Mutational analysis of a minibinder against a DBB domain-containing protein

The target is a DBB domain-containing protein from Clupeocephala, and the sequence used may cover just one domain of it. Its site consists mainly of β-strands, with adjoining loops and helices. All structures and binding outcomes described here come from computation; none has been measured.

Target sequence: MRVEFCSLLFQGDCLLTVQLGDEERLEDEEDVEFYLLFAGTSQRHLTSTLRISHVTLQAVCPAHDRCESVQVTLCSARPGGSVDSVAEERFNFVQDLALDMAQFLVSAAGQAEGLEGALLLDECQIPLQECERLDESLSLALRHLALPRGWSVLGTNGPGPQETLLHFAARRGLRKVALFLLQQPGGREALRLPNKQGFTPVSFAETRGHDQLQKLFSE

Starting binder, 88 residues: GVKLRIKATPISEEEREEIKEYQEFPEELLEEFEDGDEEELAEALVEFYKENRGSYLVSVPVSEEQIDIFMKLLQEVEEEEEEEEEEE

Structure prediction before any mutation:
């Protein structure tokens, strides 16, 4: 089940605004306090809140140890000693670097030159060796972005030879990123699109032995 | 269930300094985590929140046992406050 909202920044550098859904209200009693419990794979956070209105709380985003989707539980503590679980939702911890990289890659895919492998990543100041470890975080960041209307994996260049984001993902075995891109306009068309060196995303998955990526591409 | 919408907003450098100031007290408490005394930490957190009710934004890494202790102690602190008011 997907979270209705994903946070863009998760290094303890963000404030969270927690809003109840339609027709829900926080208890009016002044003495009621609310807490957020974040349950990650290896780390849990107990987080205090500040009530801003009858439907809105503010909190500090925890400094979490990894990029992942976690369960968040809103608890109320009432006068007289009762503590109740009010709501549960999923929350995505995404590194600022992954979000910056995602934004850069989406913007670069729209340029006339398209993507140029390692050089573009060096301009983002992201070492190539770390890109493969970012599959989860980068995919979450891309899914969180509000892509411009009309954005396409092929950009404005059309189907001519070019390095697309799908080539980038296939080169590095980024299965989750590739899945996201195949769901976007132009994604399936990019599968067979050669870059200037004649390589397609399919050929990268084959020659580099990315078995799960090969299966994804054949579907 | 109640649905939540959670949005993250970057903190300015000025806001970061304010939040750091408010969070310094919990960092002193974190030294007790390293000692492994889960009850003492939970007690300190309850006292901190009681004294600063609704004023501090803090996030502390905790174990499942510390969560249970904290929730129990919140109930006990509220009971103690009621008893003190009655004596007054």
């Amino acid at each position: 089940m997907r979270v209705e909202f994903c946070s863009l920044l998760f290094q303890g550098d963000c404030l969270l605004t927690v809003q109840l859904g339609d027709e829900e209200r926080l208890e009016d009693e002044e003495d009621v306090e609310f807490y957020l419990l974040f349950a990650g794979t290896s780390q849990r956070h107990l987080t205090s809140t500040l009530r801003i209105s009858h439907v809105t709380l503010q909190a500090v985003c925890p400094a979490h140890d990894r990029c992942e989707s976690v369960q968040v539980t809103l608890c109320s503590a009432r006068p007289g000693g009762s503590v109740d679980s009010v709501a549960e939702e999923r929350f995505n911890f995404v590194q600022d670097l992954a979000l910056d990289m995602a934004q850069f890659l989406v913007s670069a895919a729209g340029q006339a030159e398209g993507l140029e492998g390692a050089l573009l990543l060096d301009e983002c100041q992201i070492p190539l060796q770390e890109c493969e470890r970012l599959d989860e975080s980068l995919s979450l960041a891309l899914r969180h972005l509000a892509l411009p209307r009309g954005w396409s994996v092929l950009g404005t260049n059309g189907p001519g030879p070019q390095e697309t984001l799908l080539h980038f993902a296939a080169r590095r075995g980024l299965r989750k990123v590739a899945l996201f891109l195949l769901q976007q306009p132009g994604g399936r068309e990019a599968l067979r699109l050669p870059n200037k060196q004649g390589f397609t995303p399919v050929s990268f998955a084959e020659t580099r032995g990315h078995d799960q990526l090969q299966k994804l591409f054949s579907e | 269930g109640v649905k939540l919408r959670i949005k993250a907003t970057p903190i300015s450098e000025e806001e970061r300094e304010e939040i750091k100031e408010y969070q310094e007290f919990p960092e002193e408490l974190l030294e007790e985590f390293e000692d492994g005394d889960e009850e003492e930490l939970a007690e300190a957190l309850v006292e901190f929140y009681k004294e600063n009710r609704g004023s501090y934004l803090v996030s502390v890494p905790v174990s499942e046992e510390q969560i249970d202790i904290f929730m129990k102690l919140l109930q006990e602190v509220e009971e103690e406050e009621e008893e003190e008011e009655e004596e007054e």

In the starting model, binder strand 1 pairs with the target strand running from Leu15 to Gln19, while strand 2 and the loop after it pair with target Arg44 to Ser48. Binder helix 3 lies over target Tyr35, Leu37 and Val83. All mutations are in the binder. Each variant is made from, and compared with, the best design so far, called the reference, which is initially the starting binder.

Variant 1. V58I/P61G gives a large predicted loss, and no reliable complex is modelled. Both positions lie in strand 2, where Val58 hydrogen-bonds through its backbone to target Ser48 and Pro61 only grazes target Gln43, Arg44 and His45. Extra bulk at 58 or the flexibility of glycine at 61 could unsettle the pairing.

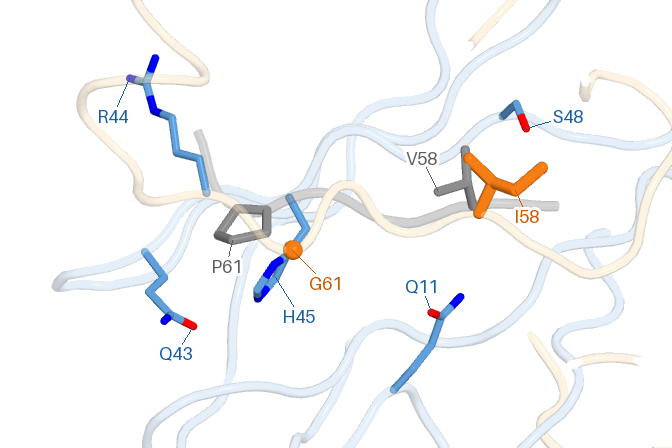
V58I/P61G near target Gln43, Arg44, His45 and Ser48, with old side chains in gray, new ones in orange and target residues in blue. Dashes in these pictures mark polar contacts in a single prediction; only those that persist from model to model count as bonds in the text.

Variant 2. L4M/R5T/Q75E leaves predicted affinity essentially unchanged. In strand 1, Met4 keeps the packing of leucine against target Val18, Leu20, Leu74, Ala87 and Glu89, and also reaches Val72 and Glu88. Thr5 preserves the backbone bond to target Gln19, and Glu75 in helix 3 adds a hydrogen bond to the target Val83 backbone. The added contacts bring no net benefit, so the reference stands.

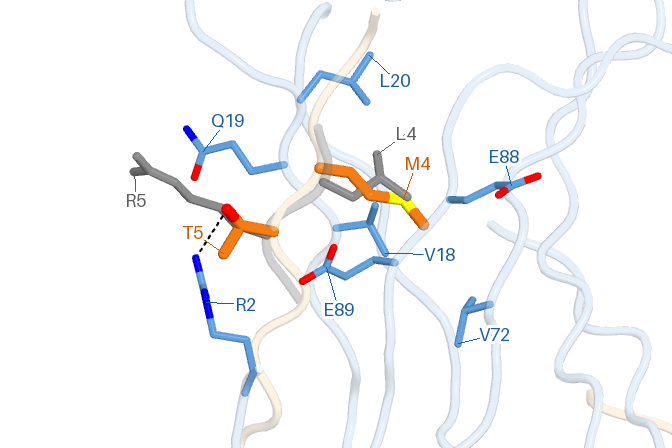
L4M/R5T with target Arg2, Val18, Gln19, Leu20 and Val72.

Variant 3. With Y49F/I67F, predicted binding is weaker. Without its hydroxyl, residue 49 in helix 2 still touches target Ser48 but leaves Tyr35. In helix 3, Phe67 keeps target Leu37 and exchanges Arg44 for Leu46. Either lost contact could matter, as could the fit of a rigid ring in place of isoleucine.

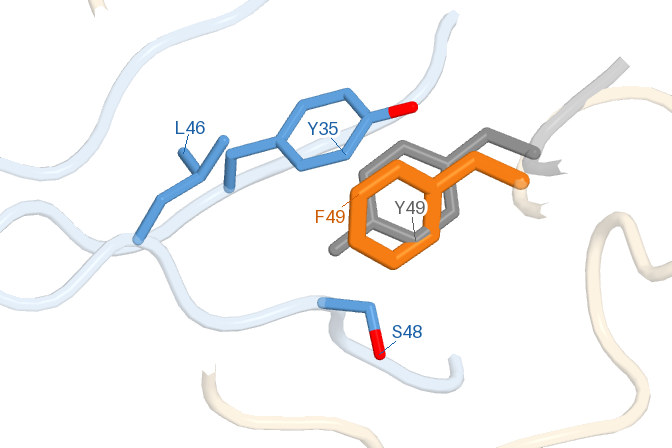
Y49F beside target Tyr35, Leu46 and Ser48.

Variant 4. I19N/P61L is disfavored by the calculation. Ile19 in helix 1 covers target Leu15 and Val60, whereas the polar asparagine makes no persistent contact. Leu61 gains packing against target Gln43 and His45. Uncovering the hydrophobic pair is a plausible cause of the loss, though the proline replacement may contribute.

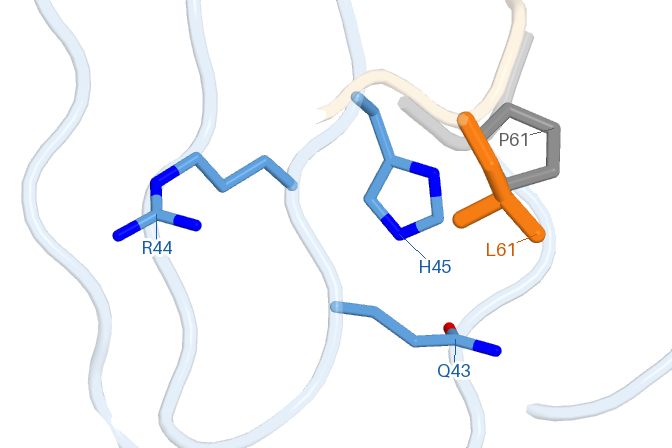
P61L beside target Gln43, Arg44 and His45.

Variant 5. Predicted affinity decreases sharply with K7H/P61Y, which yields no dependable binding mode. Lys7 in strand 1 pairs by its backbone with target Thr17, and Pro61 sits at the fringe of the interface. Each paired strand thus receives an aromatic ring, but the original contacts do not reveal which is poorly accommodated.

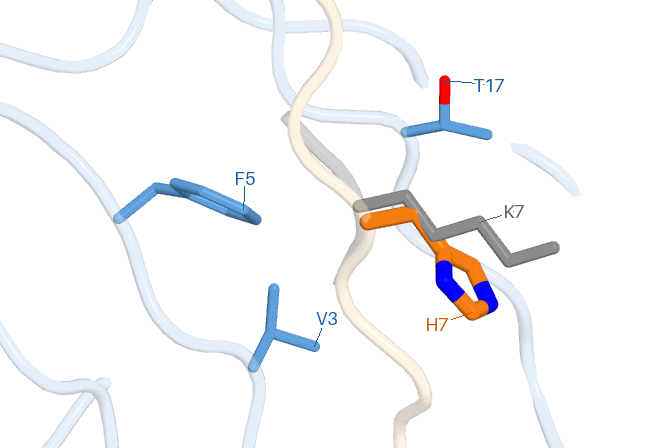
K7H with target Val3, Phe5 and Thr17.

Variant 6. The modelled interface deteriorates with L57F/L74I/E78Y. Leu57, in the loop before strand 2, packs against target Thr49, Leu50, Gln58, Ala59 and Val60; phenylalanine retains only Val60. In helix 3, Ile74 stays on target Tyr35, while binder Phe70 loses it. Tyr78 gains a hydrogen bond to target Glu33 and packing on Ala77 and Pro79, apparently too little to offset the losses.

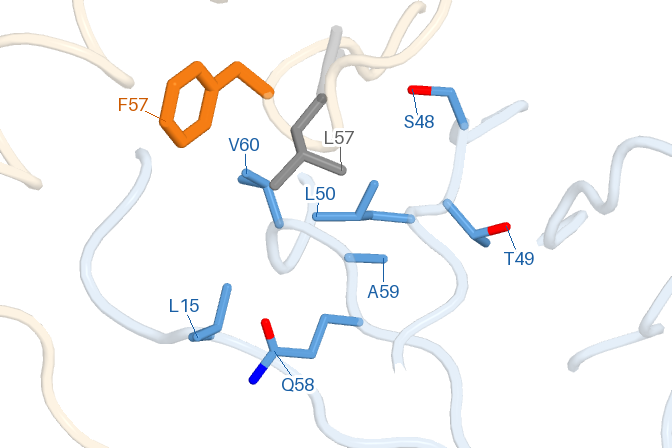
L57F among target Thr49, Leu50, Gln58, Ala59 and Val60.

Variant 7. L4R/L57W/Q75N produces a predicted loss. Arg4 abandons the largely hydrophobic pocket around target Val18, Leu20 and Leu74, and neighboring binder Lys3 loses its backbone bond to target Gly21. Trp57 keeps most of the leucine contacts and hydrogen-bonds to the target Gln58 backbone, while Asn75 shifts from target Val83 to Ser82. The vacated pocket, which is ill suited to a charge, is the likeliest explanation.

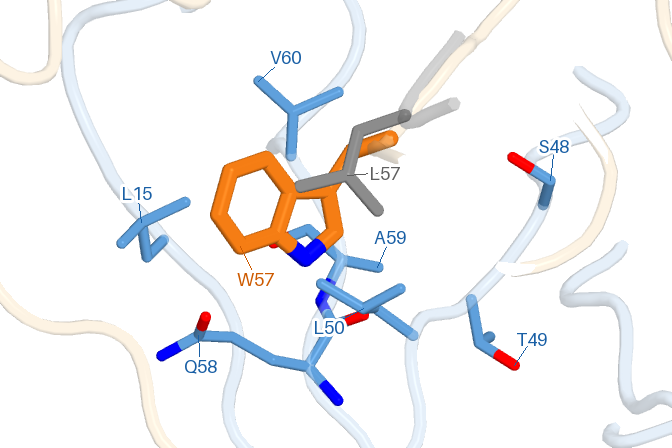
L57W among target Leu15, Leu50, Gln58, Ala59 and Val60.

Variant 8. For G1S/K7I/K50W, predicted affinity increases. Residue 1 has no lasting target contact before or after. Ile7 keeps the backbone bond to target Thr17, and its β-branched side chain is of a kind that suits strands. Trp50 in helix 2 packs against target Glu33 and Pro79, where lysine made no stable contact. Strand stabilization and the new packing may both help, and all three mutations pass into the reference.

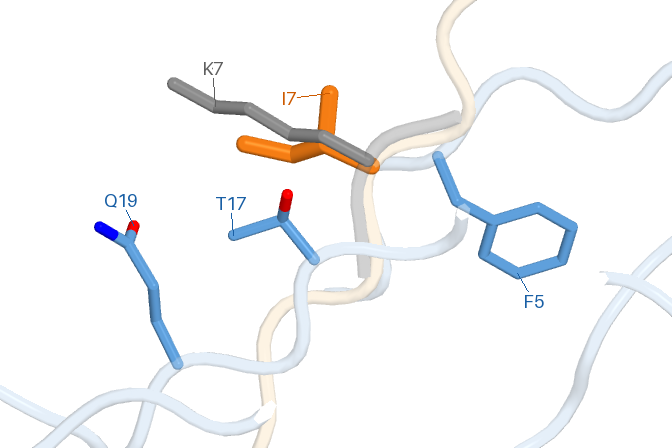
K7I with target Phe5, Thr17 and Gln19.

Variant 9. I6R/G54A/S55Q is strongly disfavored by the calculation, which finds no convincing placement for the binder. In the reference, Ile6 of strand 1 sits among target Leu16, Val18, Val72 and Phe91, whereas loop residues Gly54 and Ser55 merely brush the target near Leu50. Burying arginine in that nonpolar cluster is probably costly, although the loop may also need its glycine.

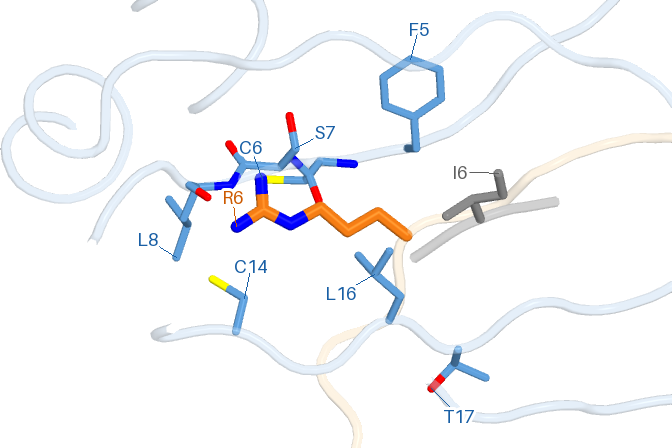
I6R near target Phe5, Leu8, Cys14 and Leu16, with the variant superposed on the earlier design's pose.

Variant 10. Predicted binding is much weaker for R16F/V60I/F70L, and the complex cannot be modelled with confidence. The mutations remove the salt bridge from Arg16 in helix 1 to target Asp13, enlarge the strand 2 residue paired with target Leu46, and take away the helix 3 ring that rests on target Tyr35 and Leu46. Their effects cannot be separated.

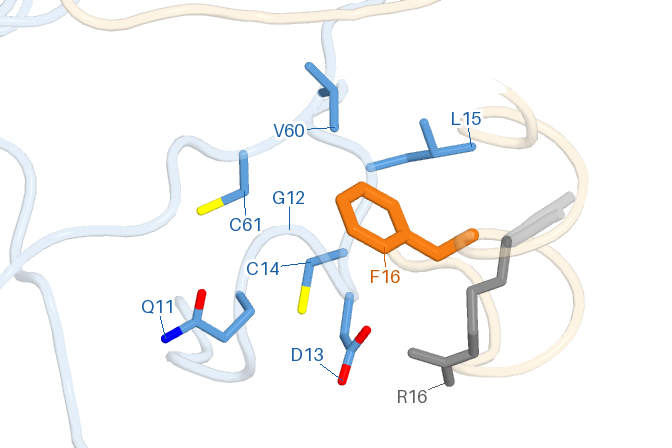
R16F near target Asp13, Cys14, Leu15 and Val60, with the variant superposed on the earlier design's pose.

Variant 11. M71F/E79A, both in helix 3, gives a predicted gain. Phe71 keeps the methionine's contacts with target Leu37 and Val83 and adds Tyr35, suggesting that a ring covers this hydrophobic patch more fully. Glu79 only skimmed target Gly80, and alanine makes no regular contact, though it may stabilize the helix. This variant becomes the reference.

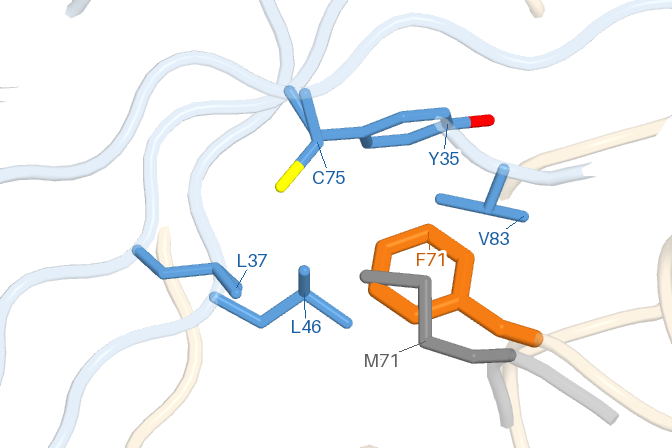
M71F with target Tyr35, Leu37, Leu46 and Val83.

Variant 12. With R5I/G54V/V58Q, the modelled interface deteriorates markedly. Ile5 keeps the backbone pairing with target Gln19 but lacks the arginine's additional hydrogen bond to it and its contact with target Met1. Val54 remains peripheral, and Gln58 preserves the backbone bonds to target Ser48. Elsewhere, binder Phe71 loses target Leu37 and Pro61 loses Gln43, while Arg53 gains a salt bridge to target Glu33. These modest shifts do not readily explain so large a loss.

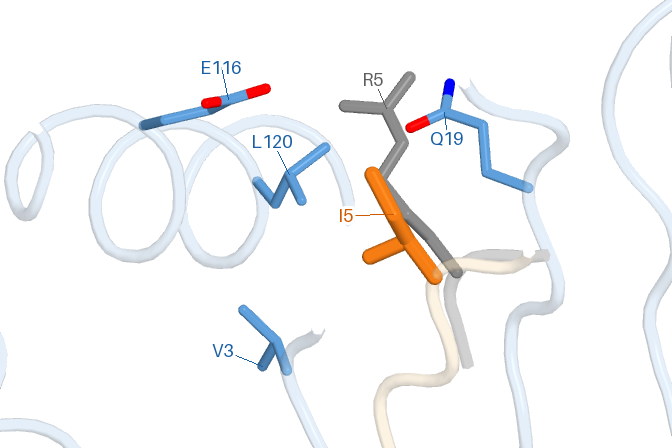
R5I near target Val3, Gln19, Glu116 and Leu120, with the old binder superposed on the new pose.

Variant 13. V62L/E78S is favored by the calculation. Leu62, just after strand 2, keeps the backbone bond to target Arg44 and the packing on Leu46, though it no longer packs on Arg44. Ser78 in helix 3 stays against target Pro79 and adds a hydrogen bond to the Gly80 backbone, as does binder Gln75. Binder Phe71 gains target Leu46 and Pro10 gains Leu97, while Phe70 loses Tyr35. A small polar residue may let the helix settle against the target loop, although neither mutation is tested alone. Both are carried into the reference.

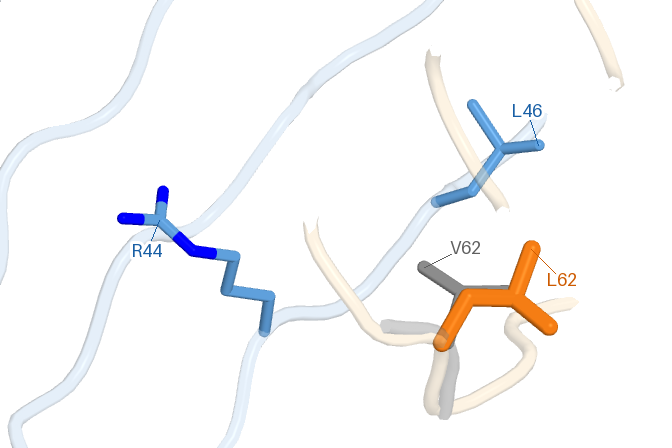
V62L with target Arg44 and Leu46, with the old binder superposed on the new pose.

Variant 14. V2G/L4M/P61E makes little difference to predicted binding. Gly2 gives up most of the valine's packing on target Glu24 and Ala87, Met4 again fills the leucine's pocket and reaches further, and Glu61 touches target His45 as well as Gln43. Binder Leu57 loses target Gln58, and Gln75 loses Gly80. Gains and losses may cancel, and the reference is retained.

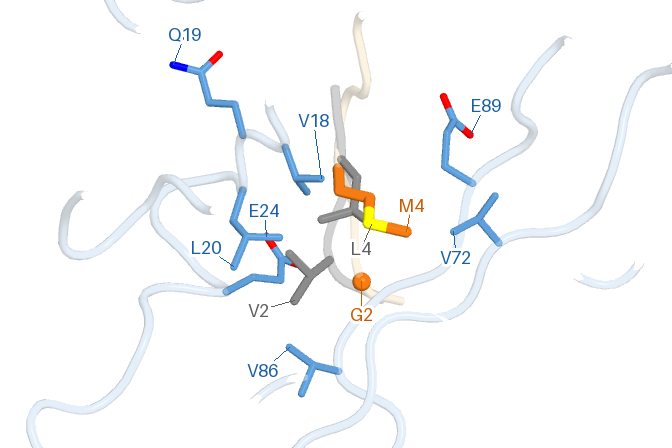
L4M/V2G with target Val18, Leu20, Glu24, Val72 and Val86.

Variant 15. Predicted affinity decreases with L4P/R5T/I11M. Pro4 leaves target Val18, Leu20 and Leu74 for Gly21, Glu24 and Ala87, and the backbone bond from binder Lys3 to target Gly21 disappears. Thr5 still pairs with target Gln19, while Met11, in the loop after strand 1, adds a backbone bond to target Asp13 and packing on Val60. As R5T also occurs in the neutral variant 2, the likelier cause is proline, which is short and suits strands poorly.

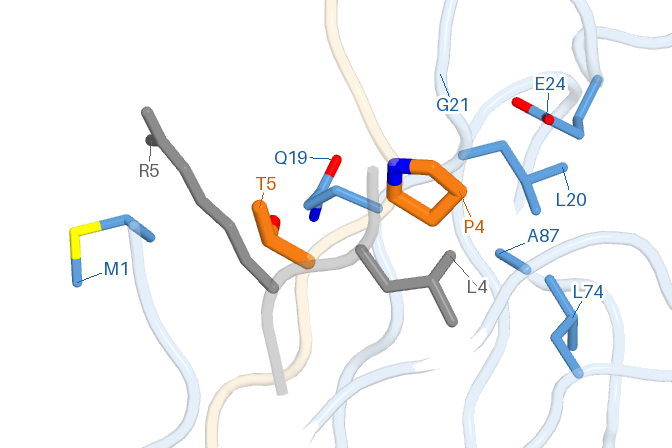
L4P/R5T with target Gln19, Leu20, Gly21, Glu24, Leu74 and Ala87.

Variant 16. L4H/I6V/S59M brings a large predicted loss, with no trustworthy model of the complex. It makes one hydrophobic anchor of strand 1 more polar and shortens the other. It also removes the hydroxyl of Ser59 in strand 2, which hydrogen-bonds to target Thr47. Any of these could contribute.

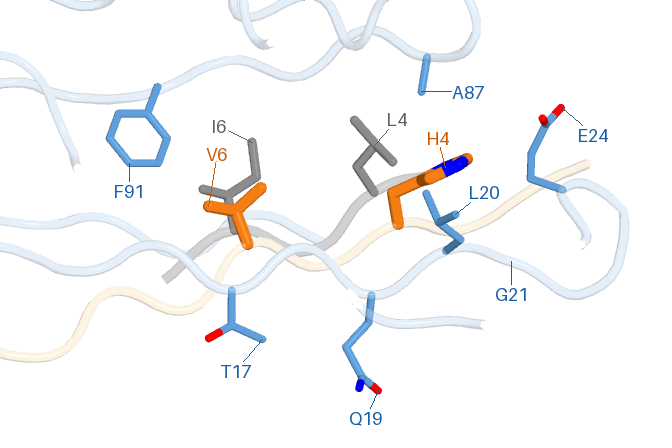
L4H/I6V with target Thr17, Leu20, Ala87 and Phe91.

The best design overall is variant 13, which carries G1S/K7I/K50W/V62L/M71F/E78S/E79A. Its interface is modelled with confidence, and its predicted binding is much stronger than that of the starting binder.

Final sequence: SVKLRIIATPISEEEREEIKEYQEFPEELLEEFEDGDEEELAEALVEFYWENRGSYLVSVPLSEEQIDIFFKLLQEVSAEEEEEEEEE

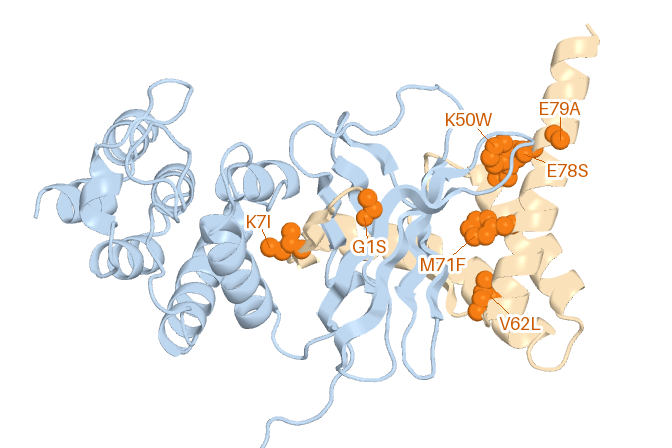
The final complex, with the target in pale blue, the binder in pale orange and side chains that differ from the start as orange spheres.

The predictions favor a binder that pairs with both target strands, at Leu15 to Gln19 and Arg44 to Ser48, and covers the adjacent hydrophobic surfaces. In binder strand 1, position 4 suits leucine or methionine and position 6 isoleucine, facing the pocket around target Val18. Ile7 reaches target Met101 and Phe104 in the final model. Along strand 2, the favored design keeps Leu57, Val58, Val60 and the Ser59 hydrogen bond to target Thr47, followed by Leu62 against target Leu46.

On the binder helices, the predictions favor nonpolar Ile19 over target Leu15 and Val60, and Tyr49, Ile67, Phe70, Phe71 and Leu74 across the patch formed by target Tyr35, Leu37 and Leu46. Polar groups suit the rim, where binder Glu64 forms a salt bridge with target Arg44, and Gln75 and Ser78 bond to the target Gly80 backbone. Trp50 accompanies a predicted gain, although its packing does not persist in the final model.

The calculations argue against charged, polar or proline residues at binder position 4, arginine at 6, asparagine at 19, aromatic rings at 57, and replacement of Gly54 or Val58. Because every variant combines mutations, each of these preferences is an inference.